Replacements in an 85-residue minibinder

The target is the Activator of Hsp90 ATPase homologue 1/2-like C-terminal domain-containing protein from Alphaproteobacteria.

Target sequence: MSERIEQEEIINASAADIYAALTQADIFREMTGPPAEISADEGGEFSLFGGFITGRNIELVSGVRLVQAWRSKSWDEGVYSVVLFTFEEADGKTLVKLVHTGFPVDQKPHLEEGWHKNYWSNLSQKFG

Starting binder sequence: MSLAERFREALARFQAMPPKSQPRFAVRVARHLDEEEFERSLEASDLSEEEKRELRRQFREFKGFARAALAFHPEYDDEEAEALR

Here is the predicted structure of the unmutated complex.
């Protein structure tokens, strides 16, 4: 049975703005620092955090959900996980949920910490 | 035509199609790409060792993407009959 990471944060921005920060290369790069390249289409490739994270988009529903085949550069060739973001906007804020599955089991603690350090921390800092 | 040759053609189509069509295409094609048969056809080919290494890398990446897409969209596996009509 595969391991699973579920995290969520309330971010002080619209779903549209948060979605854009996760899908537009210039915004992602500005928010996180390292180089980022993103083709914001289903099947579009991305390279994030200077190439440490790569993958392809599986499904994009603007402001609603983002699904990615997502991998660390350190994983064996062809090993992809599935990352699901969903966005639930209310009262000028957005509940952003993450479900991450299919990653190598020994990576779980590193990934749980990495989501906080490299995603949630940056989103909260950007949007306040 | 060998499986290695069929995969090379499929990869070219994959790379040339609109990106939003790529996940569905990958799932449908990958189910017909047997790893052992691919390796046998590759070893039987006239490709250089460097070309073989690159094609193996591409094969693994393609199958990995297809598996991730299928895990999220299991219905893509059910659409084969419509694509083949």
């Amino acid at each position: 049975m595969s391991e699973r990471i579920e995290q969520e944060e309330i971010i002080n921005a619209s779903a549209a703005d948060i979605y854009a920060a996760l899908t537009q290369a210039d915004i992602f790069r500005e928010m996180t620092g390292p180089p980022a390249e993103i083709s914001a289409d289903e099947g579009g490739e991305f390279s994030l955090f200077g190439g440490f994270i790569t993958g392809r988009n599986i499904e994009l529903v603007s402001g609603v959900r983002l699904v990615q085949a997502w991998r660390s550069k350190s994983w064996d060739e062809g090993v992809y996980s599935v990352v699901l973001f969903t966005f639930e906007e209310a009262d000028g804020k957005t509940l952003v949920k993450l479900v991450h599955t299919g990653f190598p089991v020994d990576q779980k603690p590193h990934l749980e910490e990495g989501w906080h350090k490299n995603y949630w921390s940056n989103l909260s800092q950007k949007f306040g | 035509m060998s499986l290695a040759e069929r995969f090379r053609e499929a990869l070219a189509r994959f790379q040339a199609m609109p990106p939003k069509s790529q996940p569905r295409f990958a799932v449908r094609v990958a189910r017909h790409l047997d790893e052992e048969e691919f390796e046998r056809s590759l070893e039987a080919s006239d490709l250089s060792e460097e070309e073989k290494r690159e094609l193996r890398r591409q094969f693994r990446e393609f199958k990995g993407f297809a598996r991730a897409a299928l895990a999220f969209h299991p219905e893509y596996d059910d659409e084969e009959a419509e694509a083949l009509r």

Nothing here is measured in a laboratory: every structure and outcome is a computed prediction.

1. The first variant combines F65E and F72M in the binder's fourth helix. Phe65 rests against target Arg56 and Ala69, and Phe72 against target Ile58, Glu59, Val67, Val82 and Leu84. Would it be predicted to bind better or worse than the starting design? Prediction: Worse. The binder cannot be placed reliably. Trading a packed ring for a charge at 65 may be costly, but the two effects cannot be separated.

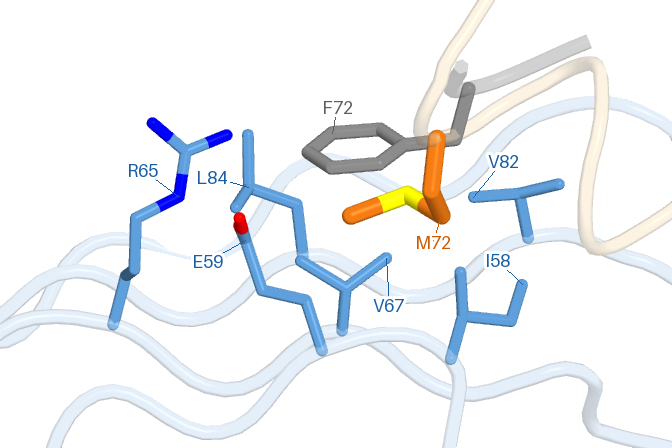
F72M overlaid on the earlier pose near target Ile58, Glu59, Val67, Val82 and Leu84, with the old side chain gray, the new one orange and target residues blue. The close-ups each come from a single predicted structure, whose polar contacts are dashed; some don't hold up in repeat predictions, and the text doesn't count them.

2. Binder Arg67, in the fourth helix, only grazes target Gly78. Does R67N give better predicted affinity than the starting design has? Prediction: Yes, better affinity. Asn67 makes no consistent contact with the target, so the contacts leave the gain unexplained. This variant becomes the current lead.

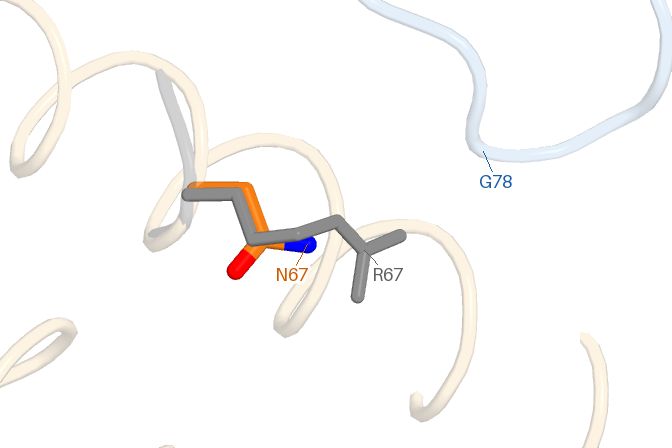
R67N beside target Gly78.

3. F65S replaces the binder ring that lies on target Arg56 and Ala69. Is it expected to enhance or reduce affinity? Prediction: Expected to reduce it greatly. No dependable pose emerges. Serine is small and polar, and probably cannot cover the surface that phenylalanine does.

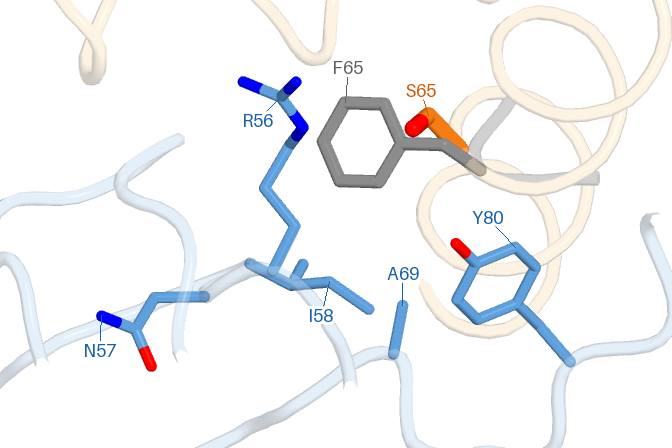
F65S overlaid on the earlier pose near target Arg56, Ile58 and Ala69.

4. Binder Glu61, also in the fourth helix, lies against target Tyr80 and hydrogen-bonds to both that residue and the backbone of target Gly78. Does E61F push predicted affinity up or down? Prediction: Down, by a wide margin. The binder's position becomes uncertain. Phenylalanine can form neither hydrogen bond, and its bulk may fit poorly against this target loop.

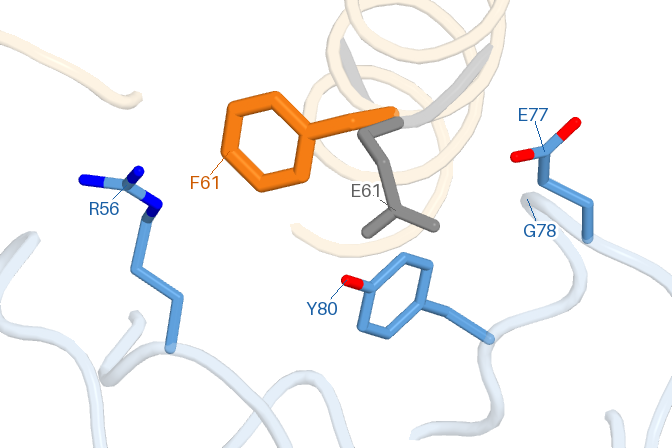
E61F overlaid on the earlier pose near target Gly78 and Tyr80.

5. Binder Lys20, in the second helix, touches target Glu42 and shares a backbone-to-backbone hydrogen bond with it. Binder Gly64, in the fourth, brushes target Gly78 and Tyr80. Do K20Y and G64M together strengthen the modelled hold on the target? Prediction: No, binding gets much weaker. The complex has no trustworthy pose. Tyrosine could in principle keep a backbone bond, so crowding by methionine is a plausible cause, though not an isolated one.

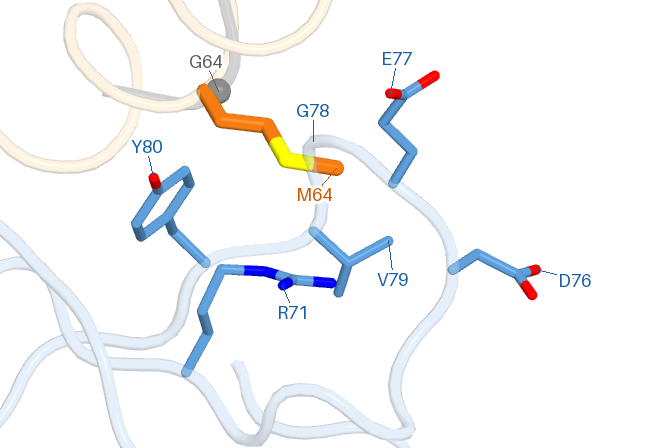
G64M overlaid on the earlier pose near target Glu77, Gly78 and Tyr80.

6. G64A adds just a methyl group where binder Gly64 skims target Gly78 and Tyr80. Does it favor or disfavor predicted binding? Prediction: It strongly disfavors binding. Again the binder finds no reliable placement. Alanine normally suits a helix, which suggests that this one approaches the target too closely to leave room for a side chain.

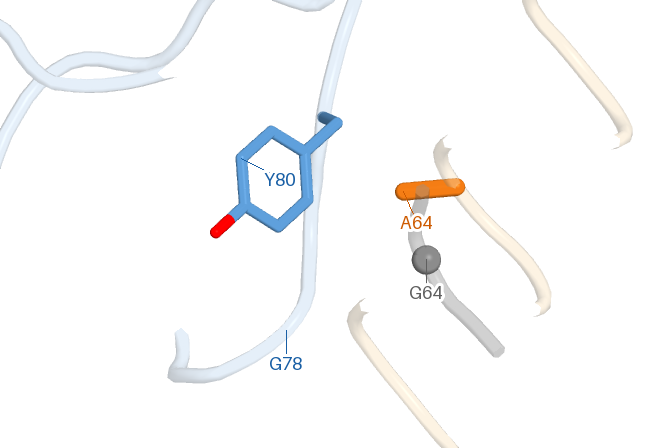
G64A beside target Gly78 and Tyr80.

7. In the current lead, binder Phe72 sits against the target's strand residues Glu59, Val67 and Val82. Would the F72S variant be predicted to bind better or worse? Prediction: Far better. Ser72 makes only glancing contact with target Ile58, Val67 and Val82, but binder Pro23 and Ala69 now meet target Ile58, and binder His73 hydrogen-bonds to target Glu59. The large ring may have been propping the surfaces apart. F72S joins R67N in the current lead.

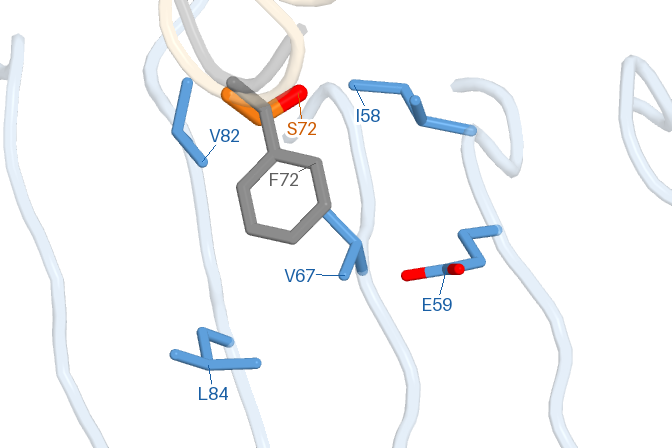
F72S among target Ile58, Glu59, Val67, Val82 and Leu84.

8. Binder Pro23, in the second helix, contacts target Gly43 and Ile58. Does P23L give better predicted affinity than the current lead has? Prediction: No, about equal affinity. Leu23 keeps Ile58 but leaves Gly43, while binder Pro19 reaches target Gly44 and binder His73 loses target Val67. These small shifts seem to cancel, and proline stays.

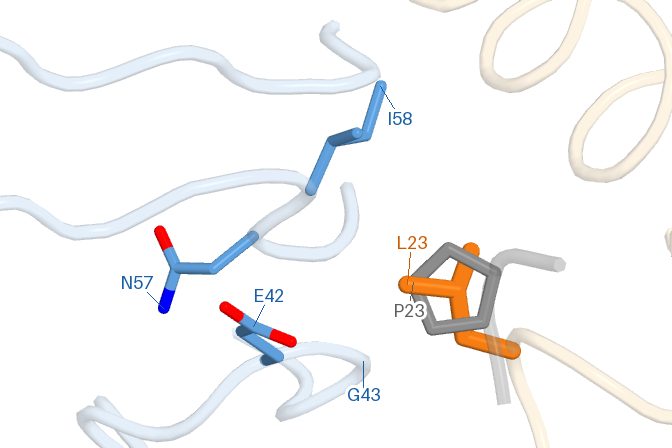
P23L near target Gly43 and Ile58.

9. F65L puts leucine in place of the binder phenylalanine that covers target Arg56 and Ala69. Is it expected to enhance or reduce affinity? Prediction: Expected to reduce it sharply. Leu65 still touches target Arg56 but misses target Ala69, and the binder's own Ala69 comes away from target Ile58. Hydrophobicity alone appears insufficient; the ring's reach and flat face probably matter.

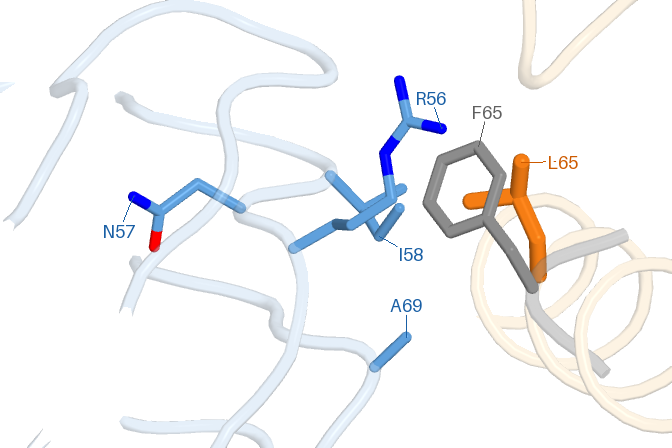
F65L near target Arg56, Ile58 and Ala69.

10. Binder Phe14, in the first helix, leans on target Arg56, and binder Pro19, in the second, on target Asp41. Do F14Y and P19K together move predicted affinity up or down? Prediction: Up. Tyr14 hydrogen-bonds to target Arg56, while Lys19 lies against target Gly43 and forms a salt bridge with target Glu45. Binder Pro23 loses target Ile58, and binder Glu61 its bond to target Gly78. The new polar pairings plausibly outweigh those losses, though neither replacement can be credited alone. Both enter the current lead.

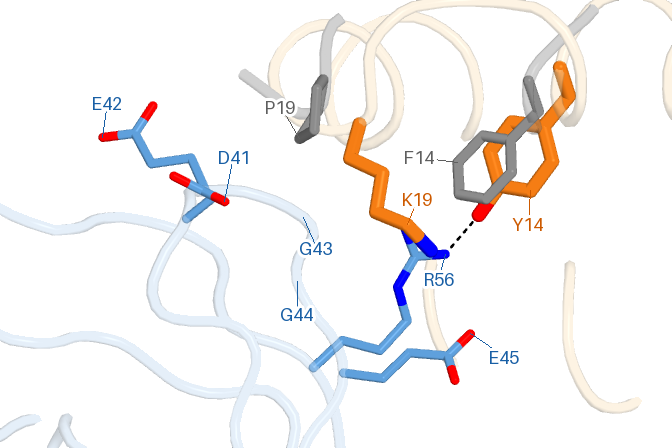
F14Y and P19K near target Asp41, Gly43, Glu45 and Arg56.

11. Binder Ala69, in the fourth helix, nestles against target Ile58. Does A69G strengthen the modelled hold on the target? Prediction: No, binding becomes far weaker. Gly69 hardly reaches Ile58. Binder Arg60 and Glu61 gain contacts around target Glu77 and Gly78, but binder Lys20 and His73 lose their hydrogen bonds to target Glu42 and Glu59, and binder Pro23 leaves target Gly43. Without a side chain here, the helix may loosen and the binder shift.

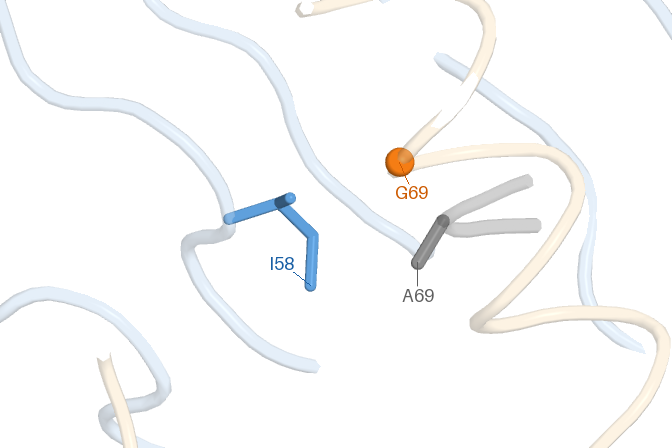
A69G beside target Ile58.

12. F65N introduces an amide where binder Phe65 meets target Arg56 and Ala69. Does it favor or disfavor predicted binding? Prediction: It heavily disfavors binding. No pose can be assigned with confidence. Like serine, asparagine is presumably too short and polar to stand in for the ring.

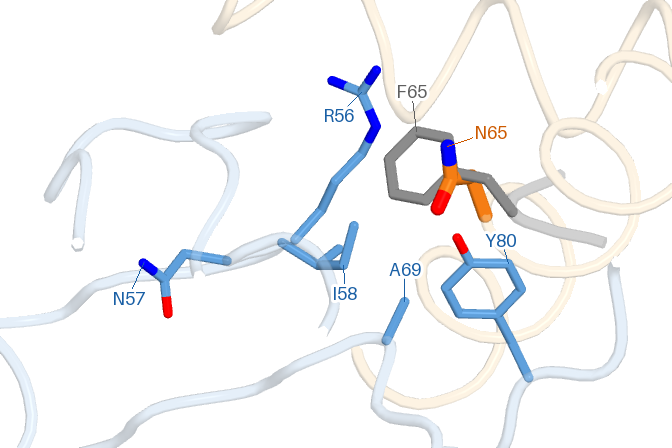
F65N near target Arg56, Ile58 and Ala69.

13. Binder Gly64 lightly touches target Gly78 and Tyr80, and binder Tyr76, in a loop, just reaches target Ile58. Would a variant with G64M and Y76L be predicted to bind better or worse than the current lead? Prediction: Much worse. Its placement is unresolved. Since even alanine is poorly tolerated at 64, methionine is the likelier culprit, and the effect of Y76L remains unknown.

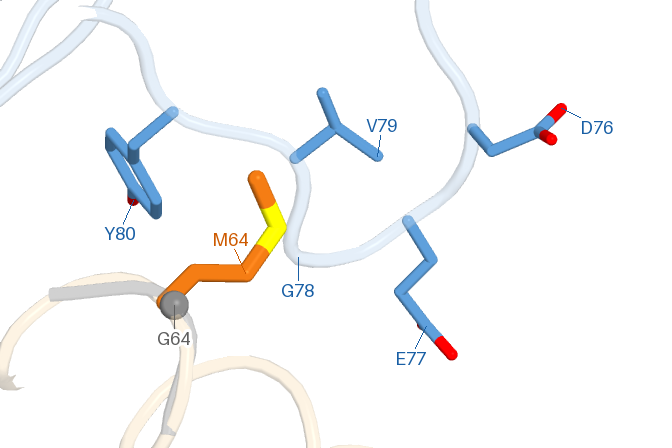
G64M overlaid on the earlier pose near target Glu77, Gly78 and Tyr80.

14. A69S adds a hydroxyl to the binder alanine that rests on target Ile58. Does it give better predicted affinity than the current lead has? Prediction: No, roughly the same affinity. Ser69 touches Ile58 only faintly, as glycine does, yet the other contacts hold. Having a small side chain may therefore matter more than snug packing on Ile58. Alanine is retained.

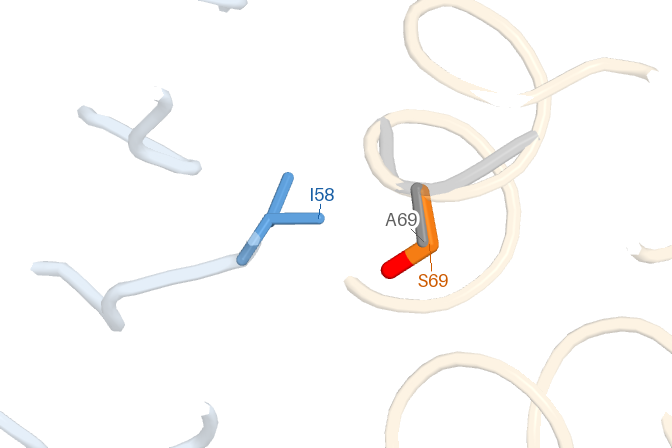
A69S beside target Ile58.

15. Binder Lys19 touches target Gly43 and pairs with target Glu45, while binder Phe65 lies on target Arg56 and Ala69. Are K19Y and F65L together expected to enhance or reduce affinity? Prediction: Expected to reduce it greatly. Tyr19 rests on target Gly43 and Gly44 without the salt bridge, and Leu65 contacts target Arg56 and Tyr80 but not Ala69. F65L is very damaging alone, so the cost of K19Y is unclear.

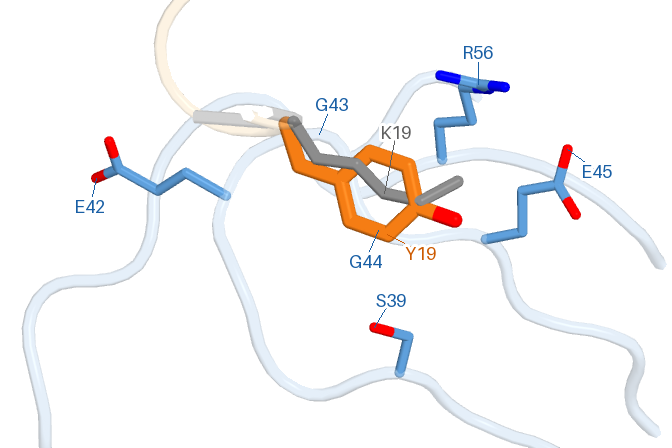
K19Y near target Gly43, Gly44 and Glu45.

16. G64L and F65E alter neighbors on the binder: the glycine skirting target Gly78 and Tyr80, and the ring on target Arg56 and Ala69. Does predicted affinity rise or fall? Prediction: It falls steeply. The binder adopts a different pose, with Leu64 on target Ala69 and Tyr80. Glu65 finds no lasting partner, although it might have paired with target Arg56. Added bulk and the lost ring could both contribute.

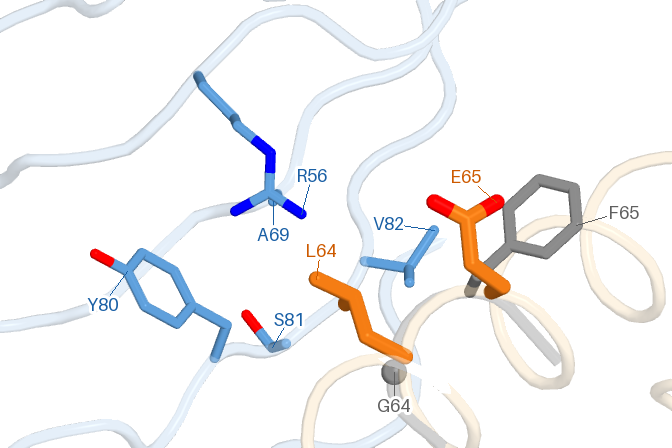
G64L and F65E near target Arg56, Ala69 and Tyr80, with the old binder overlaid on the new pose.

17. K19N replaces the binder lysine that meets target Gly43 and Glu45, and F65D the phenylalanine against target Arg56 and Ala69. Does the pair strengthen modelled binding? Prediction: No, binding weakens severely. No convincing arrangement is found. Asparagine cannot form the salt bridge, but given the other results at 65, losing the ring could be explanation enough.

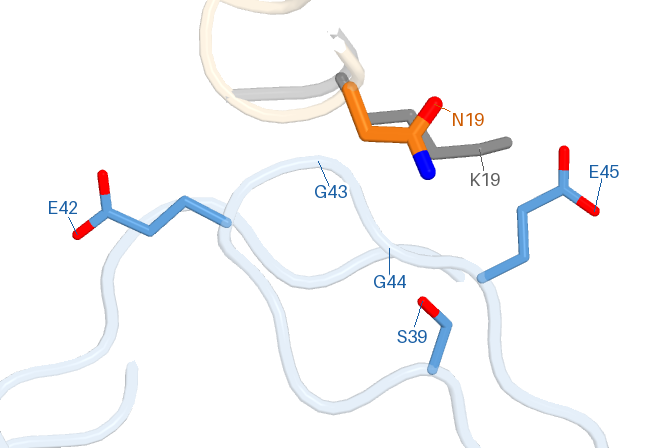
K19N overlaid on the earlier pose near target Gly43, Gly44 and Glu45.

18. Binder Ala68, in the fourth helix, sits against target Ala69. Does A68W favor or disfavor predicted binding? Prediction: It strongly disfavors binding. The binder no longer docks in a reliable way. Contact between alanines implies a narrow gap, which tryptophan probably overfills.

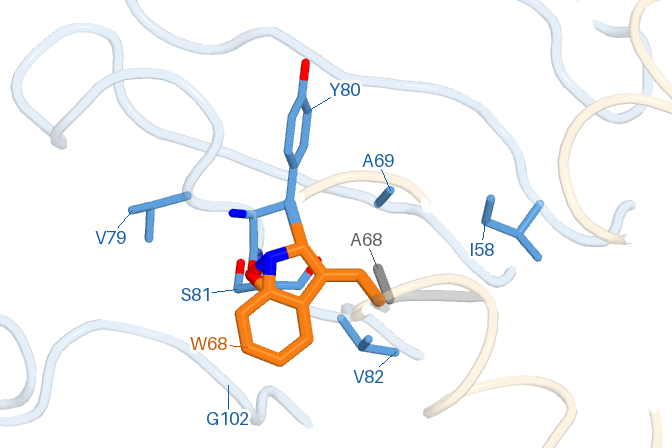
A68W near target Ile58, Ala69, Tyr80 and Val82.

The best design overall is the variant from paragraph 10, carrying F14Y, P19K, R67N and F72S. Its interface is modelled with confidence, and it is predicted to bind far better than the starting design.

Final binder sequence: MSLAERFREALARYQAMPKKSQPRFAVRVARHLDEEEFERSLEASDLSEEEKRELRRQFREFKGFANAALASHPEYDDEEAEALR

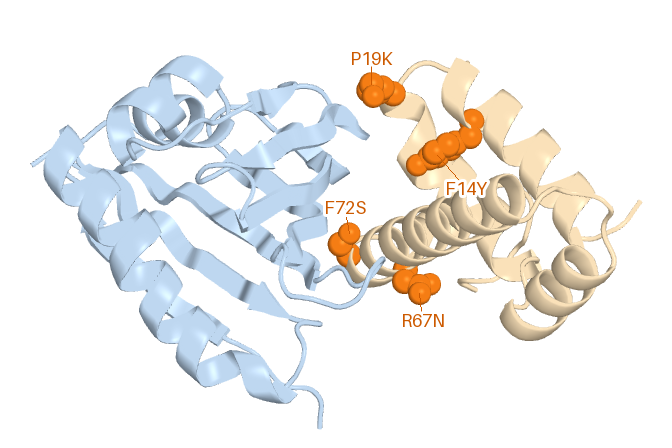
The final complex, with the target pale blue, the binder pale orange and side chains that differ from the start as orange spheres.

The predictions favor a binder whose fourth helix lies close against the target. They favor Phe65 over target Arg56 and Ala69, with small residues around it: glycine at 64, alanine at 68, alanine or serine at 69, and serine rather than phenylalanine at 72. Asparagine is preferred to arginine at 67, for reasons the contacts do not reveal.

Around this core, the predictions favor complementary polar groups. Binder Glu61 hydrogen-bonds to target Tyr80, and Tyr14 and Lys19, beneficial as a pair, engage target Arg56 and Glu45. Binder Lys20 with target Glu42, Gln22 with target Arg56, Arg57 and Arg60 with target Glu77, and His73 with target Glu59 complete the modelled rim, though none is tested singly. Binder position 23 accepts proline or leucine.

The changes to avoid, according to the predictions, are a side chain at binder position 64, a bulky one at 68, glycine at 69, phenylalanine at 61, and leucine or a polar residue in place of the ring at 65.